The starting design was an antibody Fv, a heavy and a light variable domain, paired with a group 1 truncated hemoglobin from Luedemannella (the sequence may be a single domain of that protein). At the outset, the model could not settle on how the Fv sat against its target.

Target: MTSTAEPTYYEQVGGGPAVQRLVEVFYDLVWSDPQLAGYFVDADRDRLKVHQARLIAGVLGGPKEYTGRELAEAHQGLHITSDDYDRVVEHLVAACAKLDVPGHIVAAVGDVLADVKPTIATGGAGRP

Starting design: VH: EVQLQQSGTVLARPGASVKMSCEASGYTYSFPKIHWVKQRPGQGLEWIGAILPSFGSASYIQKFKGKAKLTAVTSTTSVYMELSSLTNEDSAVYYCTLENGNSPLGYWGQGTLVTVSA VL: EIVLTQSPVTLSVTPGDSVSLSCRASRDVLEVLHWFQQTSHESPRLLIKYASRLESGIPSRFSGSGSGTDFTLSINSVETEDFGMYFCQQGLARPRTFGGGTKLEIK

The two are predicted to dock like this:
């Protein structure tokens, strides 16, 4: 339960089912992207969707399931570059748009993702 | 219930540094963000910067880069702001405030008064 | 950085009057504009979030409207505890910015 009577962003978008649909749309975009697909060639795609659903739910104010450090540790092996991280975020924004997520909620999610970028995008910027 | 508890009044001399604290409790959001706001006597509110305690990452308005340093204690939402090279312009009340899911800056600490005098 | 211009700077009213306070953004902030009240020697208090959403525990005489660049805080029938400073704040762009404030004072 949140600290107020008002619905969280998570509740406003439709809770777990809505987050699951968002993750499905998001990963369809990511895995169809030739620049990004290589990061996930050996990954268990179903497990990744579960982890990303939990992350997104948490960012939206849903049940607390991960700390930020646990999330960073879960992504250590990817070595995602700064540019590729930005591209992933663009796909998440596009998925939100396809599902008519209100703009202020998308902005809040993007804000968190910008703050955590240095911790997640550890593969170097590539050549600037 | 969400609460932010700030450290007490600071008296400092020009050129010194001070470190103040903000402890947040009672939130359920996975990624709380703590913002810091300055208010000089009789003046408006000025955003300094923010820290995401879960990651320790901080951002600042350009004016406060090099002036303020935000840090967080691992595994808690205890955050600190250090102000360096103090001048009379730094005399102000400094608030911490919590951005929590659906409540942007909905919870405020009581403020820490910093007075810089010779 | 997004500049928020509040008007009027000072508004003198009698309890029972209804008032409107303006906040104008230098660029589009969508609906990500929040209103705060600060009464004497206290911390700011969130009144209205996302332009028009009343924060839990805030009296219904407070309301907000607007989007994009032009925003209004309205107080229907001002009460004695309402006198003080009112600030708008945009949460869309970095850095976050506050307006200069409107002082609501007793006539």
């Amino acid at each position: 339960m949140t600290s107020t009577a008002e619905p969280t962003y998570y509740e406003q978008v439709g809770g777990g089912p809505a987050v699951q649909r968002l993750v499905e749309v998001f990963y369809d975009l990511v895995w169809s992207d030739p620049q990004l697909a290589g990061y996930f060639v050996d990954a268990d795609r179903d497990r990744l969707k579960v982890h990303q659903a939990r992350l997104i739910a948490g960012v939206l104010g849903g049940p607390k399931e991960y700390t930020g450090r646990e999330l960073a540790e879960a992504h250590q092996g990817l070595h995602i570059t700064s540019d590729d991280y930005d591209r992933v975020v663009e796909h998440l924004v596009a998925a939100c748009a396809k599902l008519d997520v209100p703009g202020h909620i998308v902005a809040a999610v993007g804000d968190v993702l910008a703050d955590v970028k240095p911790t997640i995008a550890t593969g170097g910027a590539g050549r600037p | 219930e969400v609460q932010l508890q700030q450290s007490g009044t600071v008296l400092a001399r020009p050129g010194a540094s001070v470190k103040m604290s903000c402890e947040a409790s009672g939130y359920t959001y996975s990624f709380p963000k703590i913002h810091w706001v300055k208010q000089r006597p009789g003046q408006g509110l000025e955003w300094i910067g923010a820290i995401l305690p879960s990651f320790g990452s901080a951002s600042y308005i350009q004016k406060f880069k090099g002036k303020a340093k935000l840090t967080a204690v691992t595994s808690t939402t205890s955050v600190y702001m250090e102000l360096s090279s103090l001048t009379n312009e730094d005399s102000a009340v400094y608030y911490c405030t919590l951005e929590n899911g659906n409540s942007p800056l909905g919870y405020w600490g009581q403020g820490t008064l910093v007075t810089v005098s010779a | 950085e997004i500049v928020l211009t509040q008007s009027p700077v000072t508004l003198s009213v009698t309890p029972g009057d209804s008032v409107s306070l303006s906040c104008r953004a230098s660029r589009d902030v969508l609906e990500v504009l929040h209103w705060f009240q600060q009464t004497s020697h206290e911390s700011p208090r969130l009144l209205i979030k996302y332009a028009s959403r009343l924060e839990s525990g805030i009296p219904s005489r407070f309301s907000g409207s607007g989007s994009g660049t032009d925003f209004t805080l309205s107080i229907n029938s001002v009460e004695t505890e309402d006198f003080g400073m009112y600030f708008c704040q945009q949460g869309l762009a970095r850095p976050r910015t506050f307006g200069g404030g409107t002082k609501l004072e007793i006539k």

All structures and outcomes here were computed by structure prediction, and nothing was measured in a laboratory. Binder residues carry the prefix H: for the heavy chain or L: for the light chain, while target residues have no prefix. Numbering runs sequentially along each chain and follows no antibody scheme. Each round was built on the incumbent, the best design so far, and compared with it.

Round 1 tested H:Tyr107Trp in CDR-H3, and predicted affinity stayed about the same. With either aromatic residue, the Fv lacked a well-defined position on the target, so there were no reliable contacts to compare. The starting design remained the incumbent.

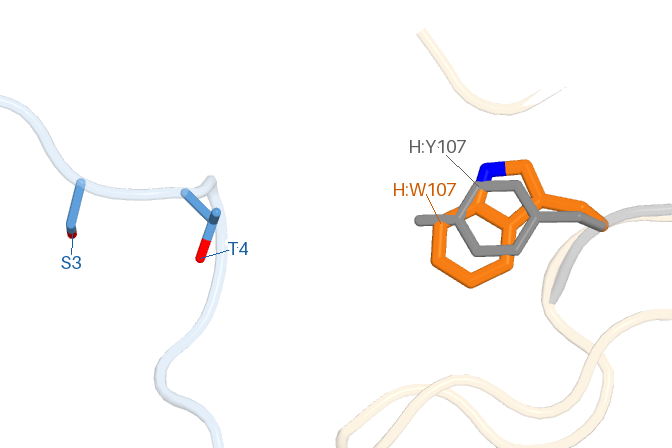
H:Tyr107Trp near target Ser3 and Thr4, with the old side chain in gray, the new one in orange and target residues in blue. Only one of the repeated predictions is pictured each time, with dashes for its possible hydrogen bonds; the description keeps to bonds found in a majority of the models.

In round 2, H:Ser103Asn, also in CDR-H3, made the design more likely to bind, by the model. The Fv now had a placement from which contacts could be read, yet the asparagine itself made no consistent contact with the target. An effect on the shape of the loop is possible, but the contacts did not explain the gain. This design became the incumbent.

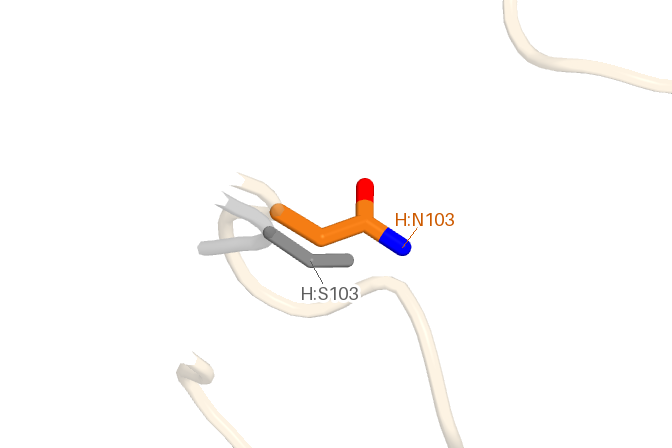
H:Ser103Asn, with no target residue close enough to be drawn.

Round 3 brought L:Arg94Lys to CDR-L3, and predicted affinity decreased sharply. The arginine had formed salt bridges with Asp111 and Asp115, one turn apart on a target helix, and had hydrogen-bonded to the backbone of Asp111. With lysine, the model could no longer place the Fv reliably. Both residues are positive, but arginine's broad, flat guanidinium group can reach several acceptors more readily than lysine's compact amino group. Charge alone was apparently insufficient, and the arginine was kept.

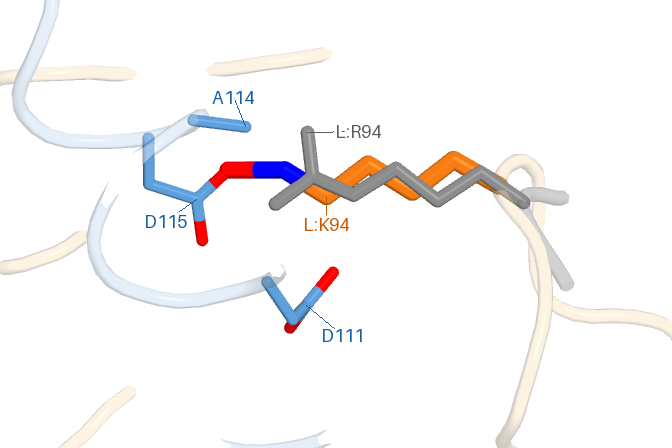
L:Arg94Lys beside target Asp111, Ala114 and Asp115.

Round 4 tried H:Phe31Tyr in CDR-H1, which was predicted to bind worse. The phenylalanine had rested against Leu55, Gly58 and Val59, a nonpolar patch on another helix, whereas the tyrosine variant had no dependable binding position. Tyrosine adds only a hydroxyl, but that group needs room and a hydrogen-bonding partner, and this patch may have offered neither. The substitution was dropped.

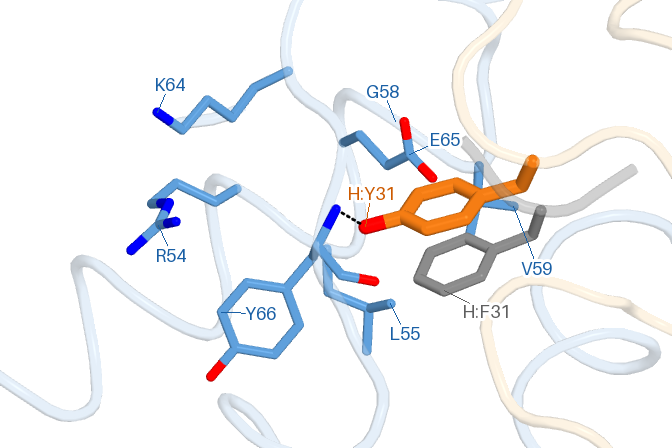
H:Phe31Tyr among target residues including Leu55, Gly58, Val59 and Tyr66.

At the same position, round 5 tested H:Phe31Leu, and predicted affinity was essentially unchanged. Leucine still lay against Gly58 and Val59, though it no longer reached Leu55. Elsewhere, H:Ser30 lost its packing with Gly58, and L:Arg94 gained packing with Asp111. Read together, the tyrosine and leucine variants suggested that the site favored a nonpolar side chain without requiring an aromatic ring. The incumbent kept its phenylalanine.

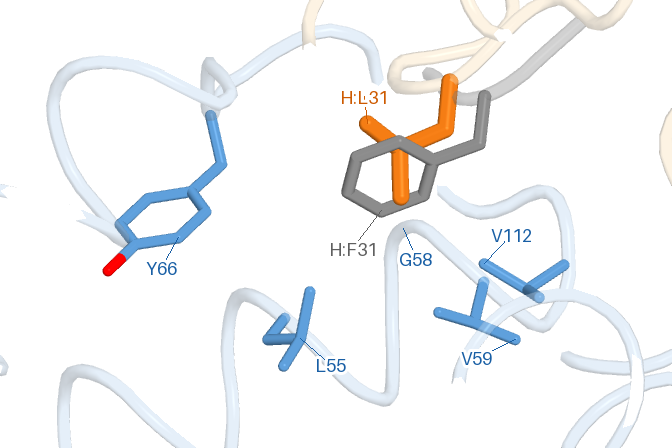
H:Phe31Leu near target Leu55, Gly58, Val59, Tyr66 and Val112.

Round 6 combined L:Arg53Lys in CDR-L2 with L:Arg96Tyr in CDR-L3, and the modelled interface deteriorated greatly. L:Arg53 had only grazed Gln12 and His104, while L:Arg96 had formed a salt bridge with Asp111. The double variant could not be positioned with any confidence. Losing a positive charge beside the aspartate was the more obvious explanation, but this round alone could not separate the substitutions. Neither was carried forward.

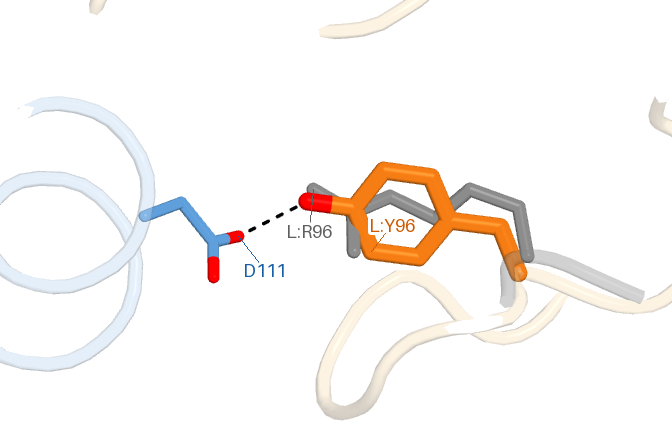
L:Arg96Tyr beside target Asp111.

Round 7 paired H:Pro32Ala in CDR-H1 with H:Asn102Tyr in CDR-H3, and predicted affinity increased. Position 32 made no lasting target contact as either proline or alanine. At position 102, the asparagine had hydrogen-bonded to the backbone of Pro7, and the tyrosine instead packed against Thr8, Tyr9 and Gly61. Other contacts shifted too: H:Phe31 gained Val116 and lost Leu55, L:Lys49 came to rest on Glu6, and H:Ser30 lost both its packing with Gly58 and a hydrogen bond to the backbone of Pro63.

The ring may have supplied useful surface near the target's N-terminus, and removing the proline may have let CDR-H1 settle differently. Neither substitution could be credited alone, and both entered the new incumbent.

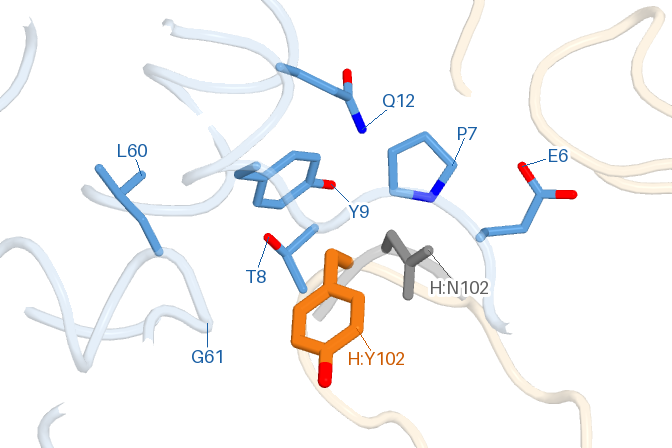
H:Asn102Tyr among target residues including Pro7, Thr8, Tyr9 and Gly61.

Round 8 placed L:Glu31His in CDR-L1, and the design was about as likely to bind as before, by the model. The glutamate had both packed against and hydrogen-bonded to His104, whereas the histidine retained only the packing. That hydrogen bond therefore seemed dispensable, perhaps because water competes well for polar groups at a protein surface. The incumbent stood.

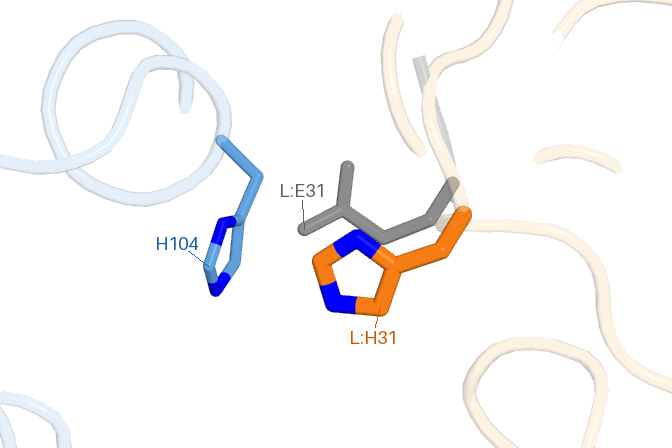
L:Glu31His beside target His104.

In round 9, H:Leu52Tyr in CDR-H2 was expected to reduce affinity. The leucine had packed against Asp115, and the tyrosine kept that contact while adding a hydrogen bond to the same residue. However, H:Phe31 lost Val116, and H:Phe55 lost Thr67 and Leu71. The larger side chain probably disturbed the seating of the neighboring phenylalanines, so a new hydrogen bond can evidently come at too high a price in packing. Leucine was retained.

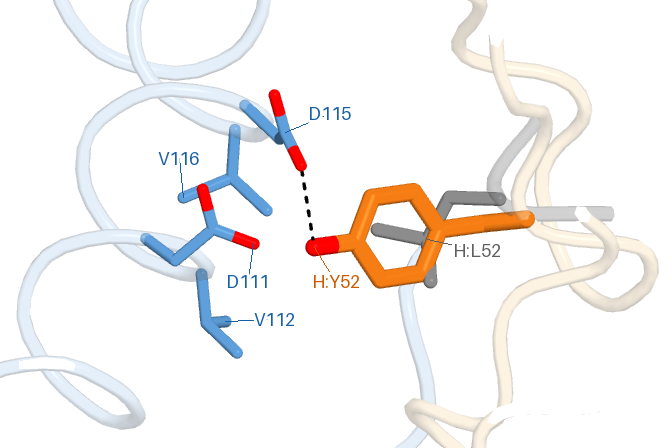
H:Leu52Tyr near target Asp111, Val112, Asp115 and Val116.

Round 10 reversed a charge in CDR-H1 with H:Lys33Asp, and the design was predicted to bind far worse. The lysine had formed salt bridges with Asp111 and Asp115, and without it the model found no trustworthy arrangement of the complex. Aspartate would both remove those attractions and bring a negative charge toward an already acidic surface. This fitted the picture from the light-chain arginines, and the lysine stayed.

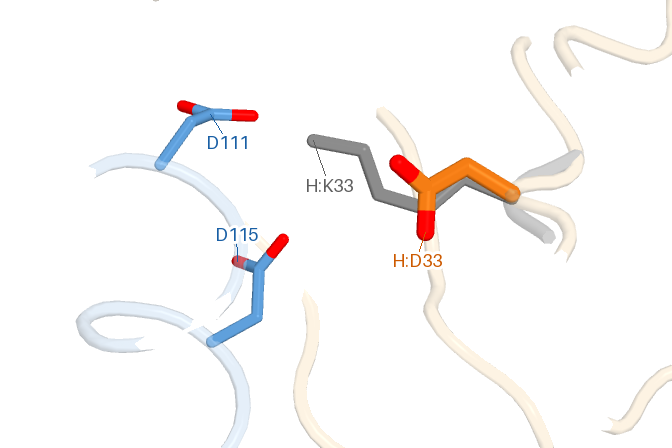
H:Lys33Asp near target Asp111 and Asp115, with the variant laid onto the earlier design's pose.

Round 11 returned to CDR-H3 with H:Asn103Lys, which left predicted affinity much as it was. In this incumbent the asparagine just brushed Glu6, and the lysine made no persistent target contact. Meanwhile, L:Glu55 came close to Glu6, bringing like charges together. Putting a positive residue near an acidic one had not been enough to produce a salt bridge, and the substitution was set aside.

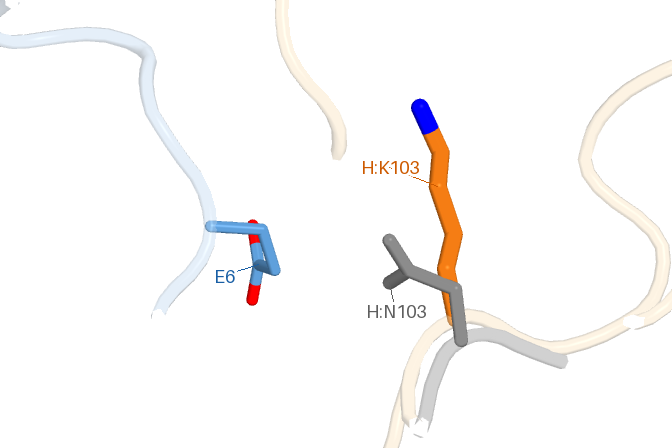
H:Asn103Lys near target Glu6.

With H:Tyr102Val in round 12, the modelled interface neither improved nor deteriorated appreciably. Valine preserved the packing against Thr8 and Tyr9 but did not reach Gly61. A close approach between the negative charges of H:Glu99 and Asp111 also disappeared, which may have offset the lost contact. A modest nonpolar side chain seemed able to serve here about as well as the ring. The incumbent kept tyrosine.

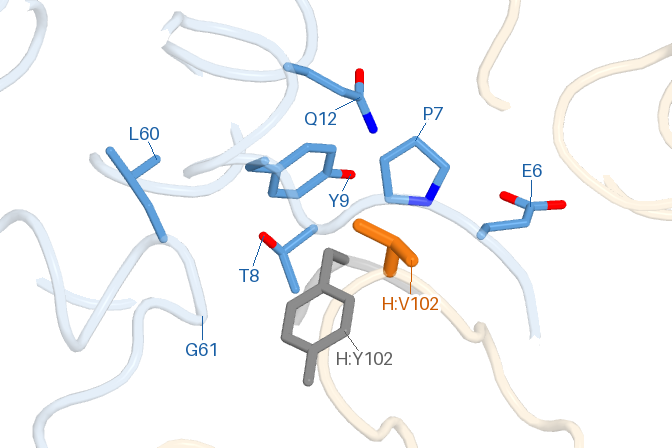
H:Tyr102Val among target residues including Thr8, Tyr9 and Gly61.

Round 13 tested L:Arg53Lys by itself, and the design was predicted to bind about equally well. By now the arginine formed a salt bridge with Glu6, while the lysine only skimmed Gln12, and L:Lys49 also lost its packing with Glu6. These contacts thus appeared to contribute little. The result pointed to L:Arg96Tyr as the likelier cause of the loss in round 6, although the incumbent had changed in between. L:Arg53 remained.

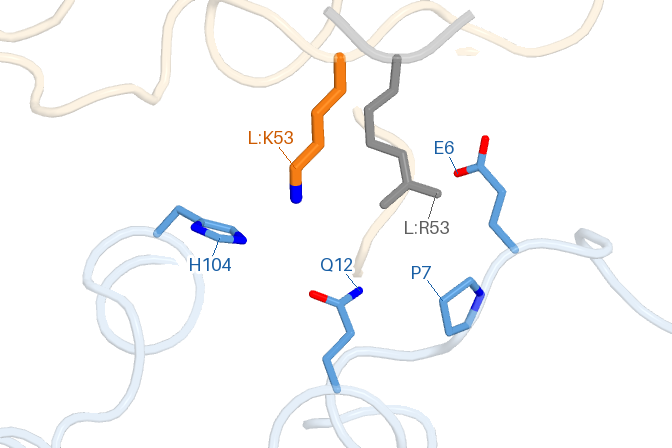
L:Arg53Lys near target Glu6, Pro7, Gln12 and His104.

Round 14 joined H:Tyr29Met in CDR-H1 with H:Asn103Leu in CDR-H3, and predicted affinity decreased. The tyrosine had hydrogen-bonded to the backbone of Val59 and packed against Val59 and Gly61, but methionine kept only the Gly61 contact. At position 103, leucine lost the asparagine's faint touch on Glu6 and made no regular contact of its own. H:Tyr102 also exchanged packing with Tyr9 for packing with Glu6. Methionine has no hydroxyl to offer a backbone carbonyl, which could explain the decline, but the leucine may have contributed as well. Both were discarded.

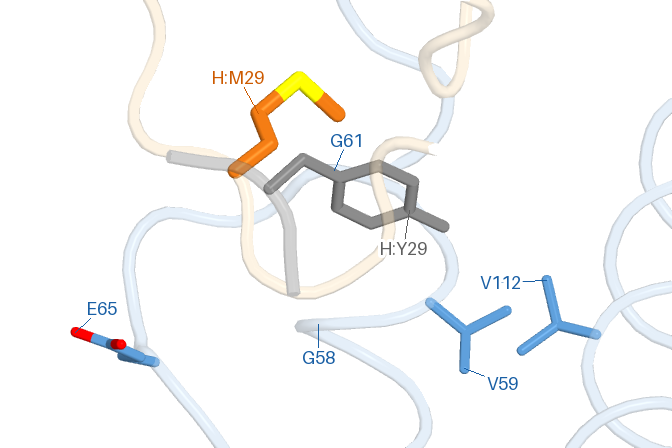
H:Tyr29Met near target Gly58, Val59, Gly61, Glu65 and Val112.

Round 15 introduced H:Pro104Ile in CDR-H3, which was expected to enhance affinity. Neither proline nor isoleucine held a contact with the target, and the differences appeared elsewhere. H:Tyr102 gained packing with Glu6 and a hydrogen bond to its backbone, while giving up packing with Tyr9. H:Phe31 regained Leu55, and L:Glu31 lost both its hydrogen bond and its packing with His104. Replacing proline relaxes a backbone constraint, so the gain may have come from a reshaped loop that seated the Fv differently. This design became the incumbent.

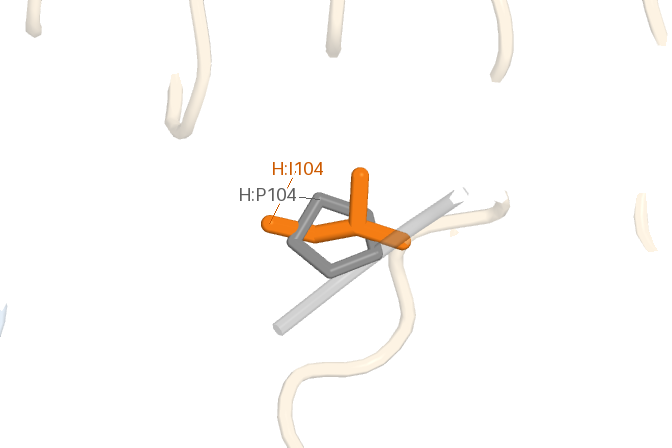
H:Pro104Ile, with no target residue near enough to be shown.

The round 15 design was the best overall, carrying H:Pro32Ala, H:Asn102Tyr, H:Ser103Asn and H:Pro104Ile. It was predicted to bind far better than the starting design, although confidence in its modelled interface was only moderate.

Final design: VH: EVQLQQSGTVLARPGASVKMSCEASGYTYSFAKIHWVKQRPGQGLEWIGAILPSFGSASYIQKFKGKAKLTAVTSTTSVYMELSSLTNEDSAVYYCTLENGYNILGYWGQGTLVTVSA VL: EIVLTQSPVTLSVTPGDSVSLSCRASRDVLEVLHWFQQTSHESPRLLIKYASRLESGIPSRFSGSGSGTDFTLSINSVETEDFGMYFCQQGLARPRTFGGGTKLEIK

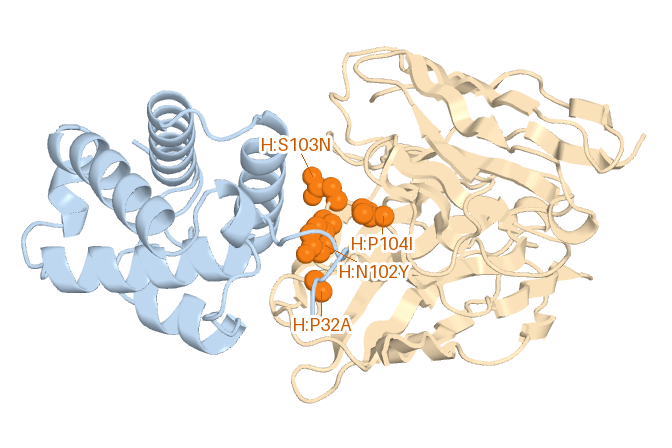
The whole final complex, with the target in pale blue, the binder in pale orange and the side chains that differ from the start as orange spheres.

For this target, the predictions favored above all a cluster of positive side chains facing Asp111 and Asp115. In the final model, L:Arg94 bridged both aspartates, H:Lys33 paired with Asp115, and L:Arg96 paired with Asp111. Arginine was strongly preferred to lysine at L:94, and an acidic residue at H:33 was strongly disfavored. Arginine also looked worth keeping at L:96, on less direct evidence.

Beside that cluster, the predictions favored nonpolar packing. H:Phe31 covered Leu55, Gly58, Val59, Val112 and Val116, while H:Phe55 lay against Thr67, Gly68, Leu71 and Val116. Phenylalanine or leucine suited H:31, and leucine suited H:52, with tyrosine best avoided at both. Tyrosine did seem useful at H:29, where it hydrogen-bonded to the backbone of Val59, though it was never replaced alone. H:Ser30 added hydrogen bonds to Glu65 and the backbone of Tyr66.

The target's N-terminal stretch accepted tyrosine or valine at H:102, and neither the L:Arg53 salt bridge to Glu6 nor the L:Glu31 hydrogen bond to His104 appeared essential. Finally, the predictions favored asparagine over serine at H:103 and isoleucine over proline at H:104, although these residues made little or no target contact. Their likely role was to shape the loop so that the charged and nonpolar side chains could meet their partners.